Designing a minibinder against a thioredoxin family protein

The target was a thioredoxin family protein from an unclassified Methyloversatilis, and this sequence may represent one domain of it: MAKEWTVFVLCAEWCGVCRAFQPACQSFVQANPEVGLYWIDIEDEADRLGSLEVETFPTIAIARGADPVFFGPMKPDMRQIESLMNARQDKAWCSEEGGQWVRALMEAFTRSDDGKC

The starting design was a minibinder of 65 residues: NEEFSEKEIEEMVEKLIEMLKRLIKKGKADEEIIMKIWLIMRRLTRNSPSLRKKVRKFMKKILFQ

Predicted structure:
């Protein structure tokens, strides 16, 4: 089933901030069934990420349906993600390049034959 | 920069790994320093899957030192 919201958390397992954030992500998804969340180690998933690179951890990508909403660095705090989901959606918080990365992540991780639950 | 050979990049990566090992041993490698060194290695190895695997293996080990 397609989720109303998709969140990608771009991290690396060696990053302590990222590891500390992971339980909050898991709890959030369990409490919010309309959200699909993907915690991605960018070193582990290199073959699926193409040329995507990040400058810091965590880097967050958010889509509503198929539409990019956000791409960029963010504090490891689900409240900021919740705030973006609760805000008006007629303005994306990303550059055109960031939006293209959100769409690429959707293609790589949420295709119907790969991402079905 | 983009003119470095694969062997030169490998040598630079090995020196950066050794630097990070020394900083960790001395207790001077906070997350900001680790991230900066990792970003340098990430950029150097952008065209070398083998060196990226080497860096990935090293970075995983710092969790258990």
């Amino acid at each position: 089933m397609a989720k109303e919201w998709t969140v990608f958390v771009l991290c690396a397992e060696w990053c302590g901030v990222c590891r500390a954030f992971q339980p909050a992500c898991q709890s959030f998804v369990q409490a919010n069934p309309e959200v699909g969340l993907y915690w991605i180690d960018i070193e582990d998933e290199a073959d699926r990420l193409g040329s995507l690179e990040v400058e810091t951890f965590p880097t967050i990508a958010i889509a509503r349906g198929a539409d990019p909403v956000f791409f960029g660095p963010m504090k490891p705090d689900m409240r900021q993600i919740e705030s973006l989901m609760n805000a008006r959606q007629d303005k994306a918080w990303c550059s055109e390049e960031g939006g293209q990365w959100v769409r690429a992540l959707m293609e790589a991780f949420t295709r119907s034959d790969d991402g079905k639950c | 920069n983009e003119e470095f050979s694969e062997k030169e990049i490998e040598e630079m990566v090995e020196k950066l790994i050794e630097m990070l090992k020394r900083l960790i041993k001395k207790g001077k490698a906070d997350e900001e320093i680790i991230m900066k060194i990792w970003l340098i290695m990430r950029r150097l190895t952008r065209n070398s899957p083998s060196l990226r695997k080497k860096v990935r293996k090293f970075m995983k080990k710092i969790l258990f030192q």

The site lay mostly on loops of the target. It included the aromatic residues Trp14 and Phe57, together with Cys15, Val17 and Thr56. Much of the rest was acidic: Glu13, Asp41, Glu43 and Asp44 formed one group, and Glu53 and Glu55 another. The target's Arg19 added a positive charge.

The binder met this surface with its second and third helices. From helix 2, Ile34, Met35 and Trp38 lay against the target's Trp14, as did Met59 and Leu63 from helix 3. The binder's Arg42, Arg43, Arg52, Arg56 and Lys60 formed salt bridges with the acidic groups.

Every structure and outcome described here was computed, and none was measured. Each candidate was made from the best design so far, called the incumbent, and was compared with it.

1. The first candidate combined W38Y and R56W, and predicted affinity fell sharply. In the starting design, Trp38 on helix 2 touched the target's Trp14, Ile42, Glu43 and Phe57 and made a hydrogen bond to Glu43. Arg56 on helix 3 rested against Glu43 and formed a salt bridge with the target's Asp44. Tyrosine offers a smaller ring with a differently placed donor, while tryptophan cannot supply arginine's charge. Either loss could have mattered, but the candidate could not be placed reliably on the target, so its contacts were unknown. The starting design remained the incumbent.

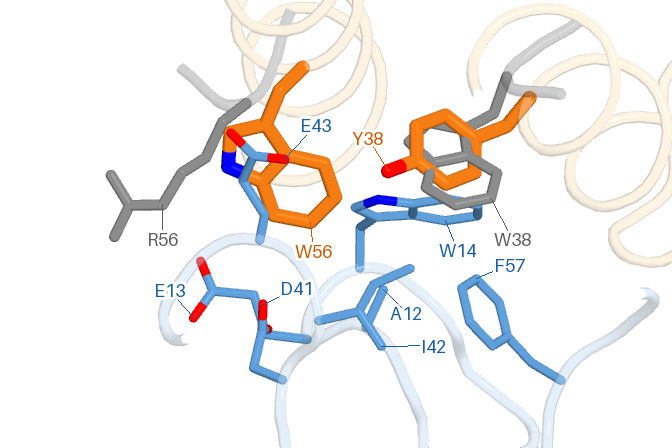
W38Y and R56W are shown near the target's Trp14, Ile42, Glu43 and Phe57, with old side chains in gray, new ones in orange and target residues in blue. The close-ups each come from a single predicted structure, whose polar contacts are dashed; some don't hold up in repeat predictions, and the text doesn't count them.

2. W38V, made alone, was predicted to be strongly deleterious, and no dependable bound arrangement emerged. Valine is short and has no side-chain hydrogen-bond donor, so it probably could neither span the surface from the target's Trp14 to Phe57 nor bond to Glu43. This single replacement showed that the modelled interface relied heavily on the binder's Trp38, which was retained.

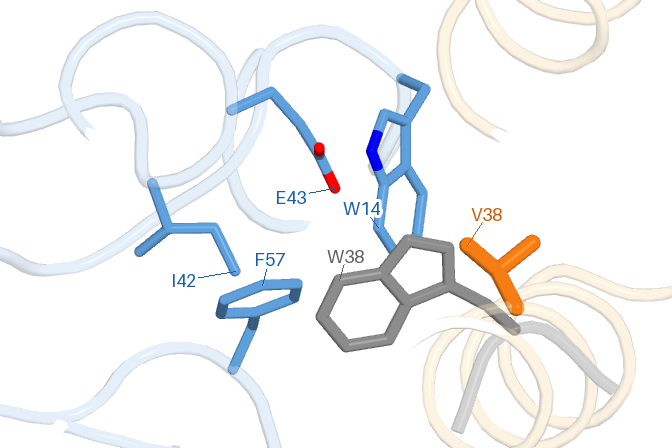
W38V is shown with the target's Trp14, Ile42, Glu43 and Phe57.

3. With R56L and M59S, both on helix 3, the modelled interaction became much weaker. Leucine removed the charge that had paired with the target's Asp44, and serine removed most of the side chain that had lain against its Trp14. The binder's position became uncertain, and the cost could not be divided between the two replacements. Neither was kept.

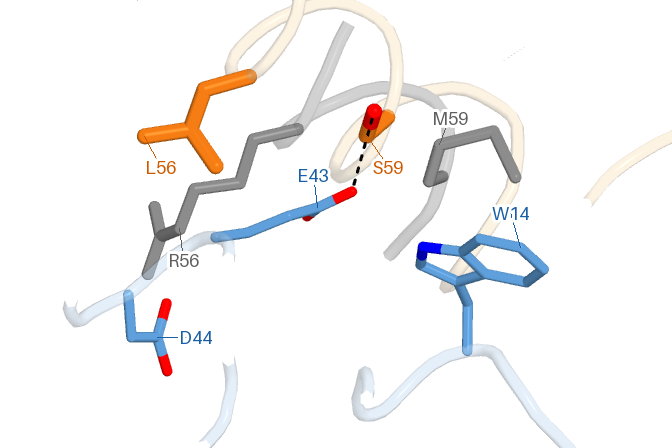
R56L and M59S appear beside the target's Trp14, Glu43 and Asp44.

4. The candidate carrying E31H, on helix 2, was predicted to bind better. Glu31 had touched the target's Gly16 and made hydrogen bonds to the backbone of Gly16 and Val17. His31 instead sat against Val17 and Phe57 and bonded to the backbone of Phe57. A largely neutral ring that can both pack and form hydrogen bonds plausibly suited these nonpolar neighbours better than a carboxylate did. Elsewhere, the binder's Arg56 gained a salt bridge to Glu13, while its Lys60 lost the bridge to Asp44 and came against Trp14. This candidate became the incumbent.

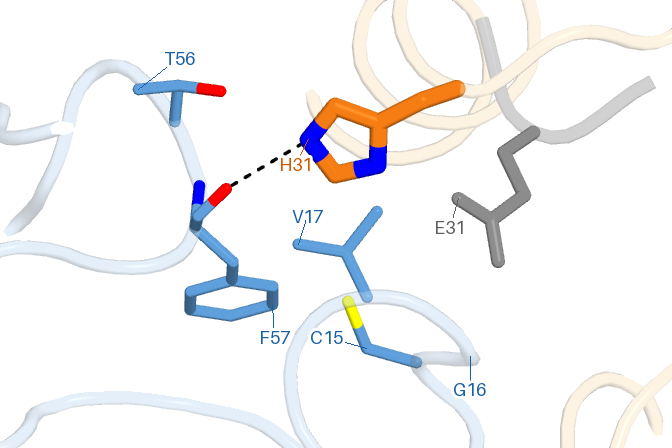
E31H is shown among the target's Cys15, Gly16, Val17, Thr56 and Phe57.

5. Pairing R42L with F64E produced a large fall in predicted affinity. In the incumbent, Arg42 on helix 2 formed a salt bridge with the target's Glu53, and Phe64, near the end of helix 3, leaned on the target's Glu13 and Arg19. The candidate yielded no trustworthy complex. Removing a positive charge and adding a negative one was probably unfavourable against so acidic a site, although the separate effects were not resolved. The incumbent stood.

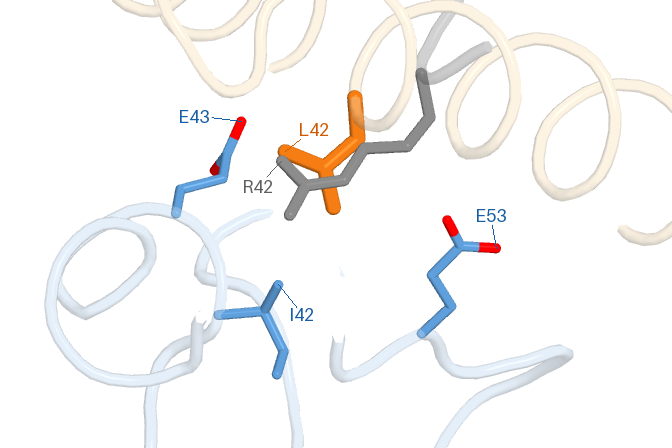
R42L is shown with the target's Ile42, Glu43 and Glu53.

6. F64L was predicted to be beneficial. Leu64 preserved the contacts that phenylalanine had made with the target's Glu13 and Arg19, and it also reached Trp14. A smaller side chain thus touched more of the site, perhaps because a branched aliphatic group fitted there more readily than a flat ring. The replacement was carried forward alongside E31H.

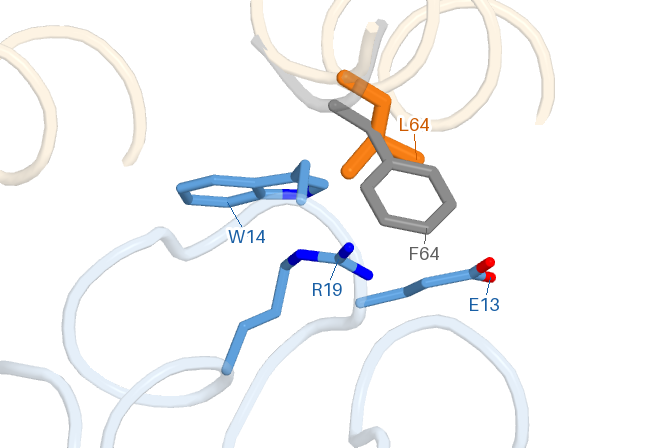
F64L appears with the target's Glu13, Trp14 and Arg19.

7. The next candidate carried H31F and M35W on helix 2 and was predicted to bind far worse. Phenylalanine could not reproduce the side-chain hydrogen bonding available to His31, which had bonded to the backbone of the target's Phe57. Tryptophan put a rigid double ring where the flexible Met35 had fitted against the target's Thr56 and Phe57. A lost bond and crowding were both possible causes, but there was no reliable bound structure in which to check them. Both replacements were discarded.

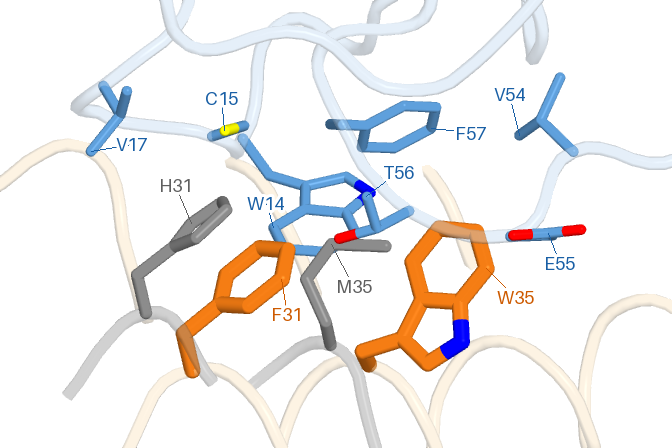
H31F and M35W are shown near the target's Trp14, Val17, Thr56 and Phe57.

8. H31L together with I34M made the modelled interaction much weaker. Leu31 touched the target's Cys15 and Val17 but lost both the packing and the backbone hydrogen bond with Phe57. Met34 lay against the target's Trp14, as isoleucine had. Contacts on helix 3 also changed: Leu64 lost Glu13 and Trp14, Leu63 gained Glu13 and Arg19, and Lys60 regained its salt bridge to Asp44. The missing hydrogen bond was a plausible cause, though a contribution from I34M could not be excluded. The incumbent was unchanged.

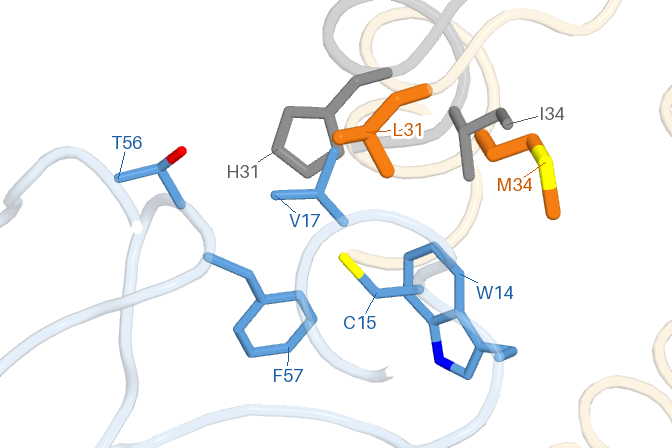
H31L and I34M are drawn with the target's Trp14, Cys15, Val17, Thr56 and Phe57.

9. When M59L and L63F were introduced on helix 3, predicted affinity rose. Both positions contacted the target's Trp14 before and after the change, so the gain may have come from a closer fit around its indole ring, with phenylalanine offering a broad aromatic surface. On helix 2, Trp38 exchanged packing against Glu43 for packing against Glu55, and His31 stopped packing against Phe57, although both kept their hydrogen bonds. Neither replacement could be credited alone, and both entered the new incumbent.

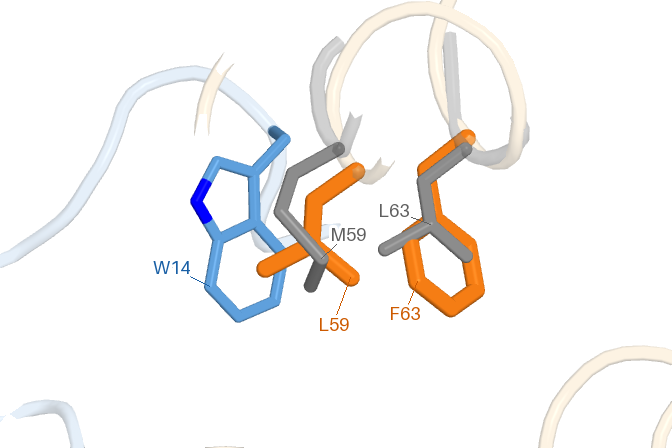
M59L and L63F are shown beside the target's Trp14.

10. R56K was predicted to be neutral. By this stage the binder's Arg56 formed salt bridges with the target's Glu13, Asp41, Glu43 and Asp44. Lys56 kept only the bridge to Asp44 and the packing against Glu43, but the binder's Lys60 gained a bridge to Asp44 and packing against Glu13. Retaining the positive charge, with help from a neighbour, apparently made up for the loss of arginine's wider network. The incumbent kept Arg56.

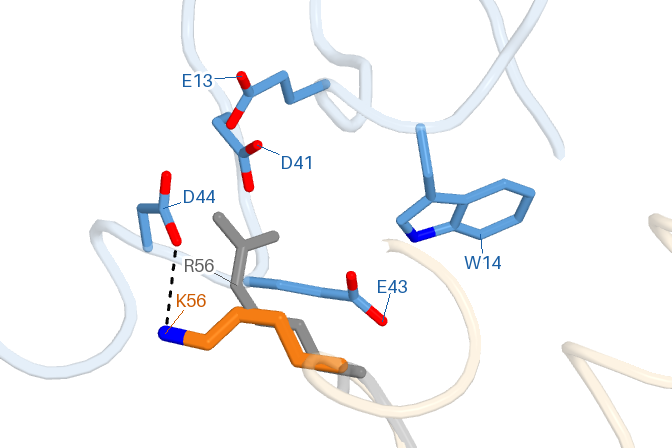
R56K appears among the target's Glu13, Trp14, Asp41, Glu43 and Asp44.

11. L39V, on helix 2, left predicted affinity about the same. Valine rested against the target's Glu55 just as leucine had, which suggested that this contact did not need the longer side chain. Nearby, the binder's His31 regained packing against Phe57, while its Met35 lost contact with Trp14 and its Trp38 with Glu55. The replacement was not adopted.

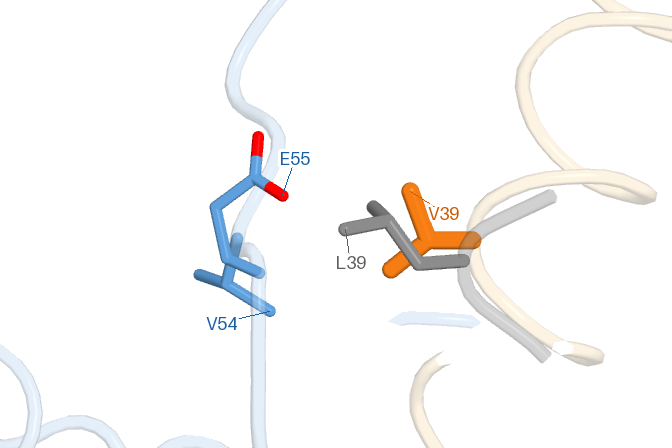
L39V is shown with the target's Val54 and Glu55.

12. With I34V, also on helix 2, the modelled interaction was essentially unchanged. Valine is one carbon smaller than isoleucine and is similarly branched, and it still reached the target's Trp14. The extra carbon therefore seemed to contribute little, and Ile34 stayed in the incumbent.

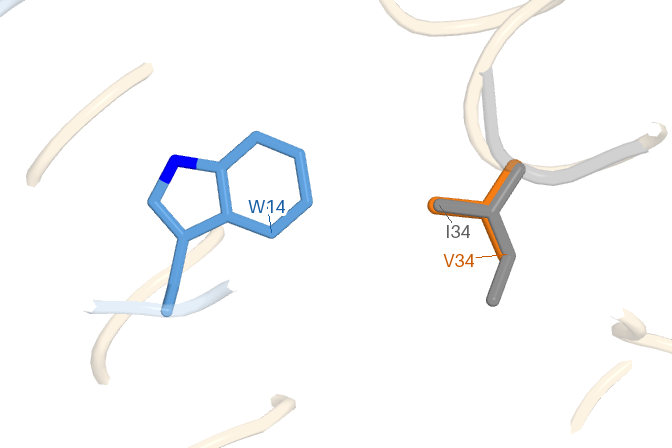
I34V is drawn next to the target's Trp14.

13. L64H was predicted to be deleterious. Leu64 had nestled against the target's Glu13, Trp14 and Arg19, whereas histidine only grazed them. Since leucine had also outperformed phenylalanine here, the position appeared to suit a branched nonpolar side chain better than either ring. Leu64 was retained.

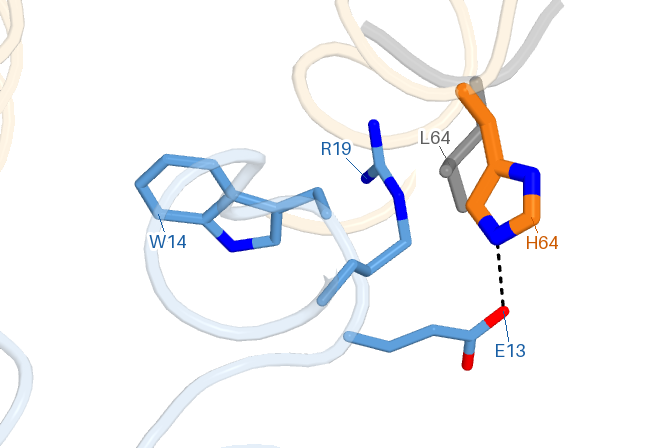
L64H is shown near the target's Glu13, Trp14 and Arg19.

14. The K60N candidate was predicted to bind about as well as the incumbent. Lys60 on helix 3 had formed a salt bridge with the target's Glu13 and lain along Trp14. The shorter, uncharged asparagine lost the bridge and made only marginal contact with Trp14. These losses did not explain the neutral outcome, though the binder's Arg56 also paired with Glu13 and may have made the lysine dispensable. The incumbent stood.

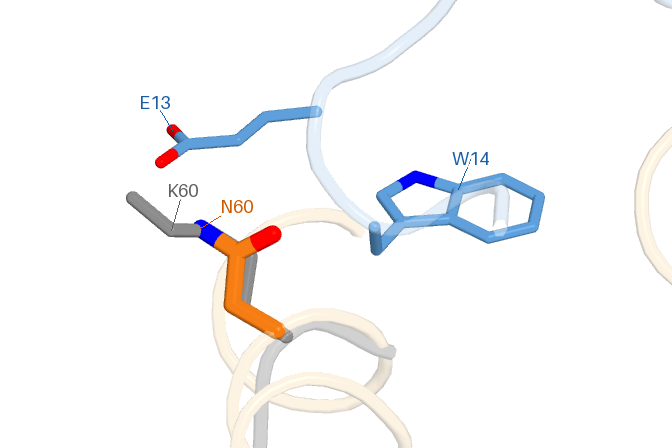
K60N appears with the target's Glu13 and Trp14.

15. L59H and F63Y together had no clear effect on predicted affinity. Both new side chains stayed against the target's Trp14. Histidine and tyrosine are more polar than the residues they replaced, but their rings can still lie against an indole, which may explain why the pair was tolerated. Neither was carried forward.

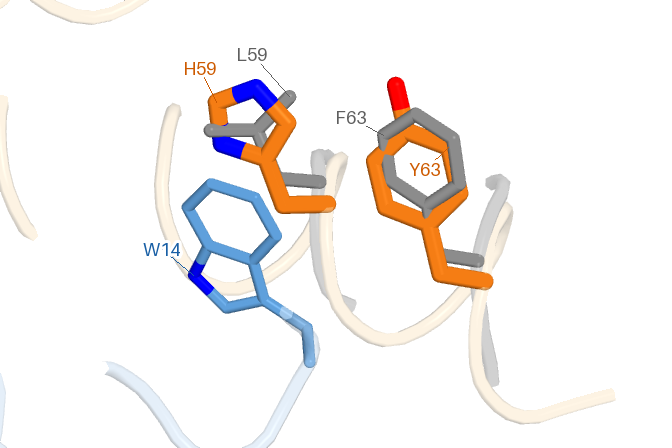
L59H and F63Y are shown with the target's Trp14.

16. After F63V, the modelled interaction got weaker. Val63 still touched the target's Trp14, but the binder's neighbouring Leu64 lost its contact with Glu13. Valine probably covered less of the indole than phenylalanine did, and its lower helix propensity may have unsettled the end of helix 3. The incumbent kept Phe63.

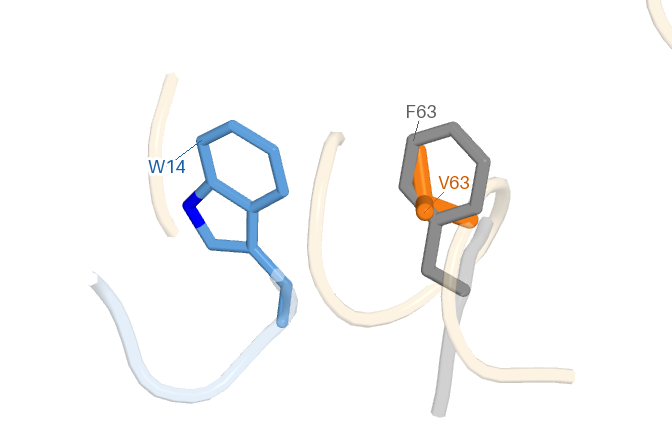
F63V is drawn beside the target's Trp14.

The best design overall was candidate 9, which carried E31H, M59L, L63F and F64L. It was predicted to bind far better than the starting design, and its interface was modelled with confidence.

Its sequence was: NEEFSEKEIEEMVEKLIEMLKRLIKKGKADHEIIMKIWLIMRRLTRNSPSLRKKVRKFLKKIFLQ

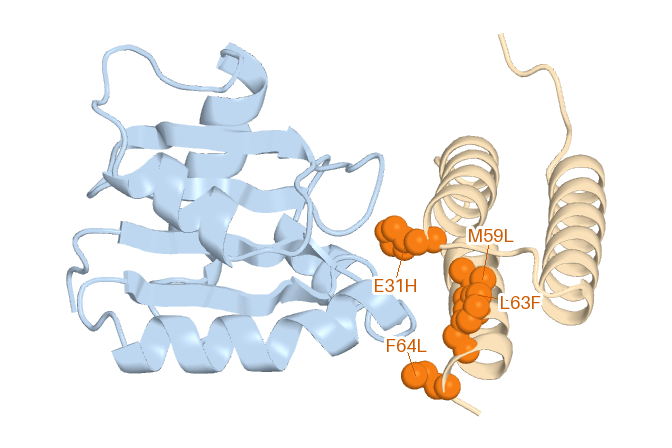
The whole final complex is shown with the target in pale blue, the binder in pale orange and the side chains that differ from the start as orange spheres.

Taken together, the predictions favoured a binder that surrounded the target's Trp14 with well-fitted, mostly nonpolar side chains at positions 34, 35, 38, 59, 63 and 64. They favoured tryptophan at 38, which combined broad packing with a hydrogen bond to the target's Glu43, and histidine at 31, which touched the target's Val17 and bonded to the backbone of Phe57. On helix 3, they preferred an aromatic ring at 63 and leucine at 64. Positive side chains at binder positions 42, 43, 52 and 56 matched the target's acidic groups, with lysine serving about as well as arginine at 56, although 43 and 52 were never varied. Valine was tolerated at 34 or 39, asparagine at 60, and histidine at 59 together with tyrosine at 63.

The predictions argued against valine at 38 or 63 and against histidine at 64. On the less direct evidence of paired replacements, they also disfavoured removing the positive charge at 42 or 56, placing a purely nonpolar side chain at 31, and introducing a bulky ring at 35, a small polar residue at 59 or an acid at 64.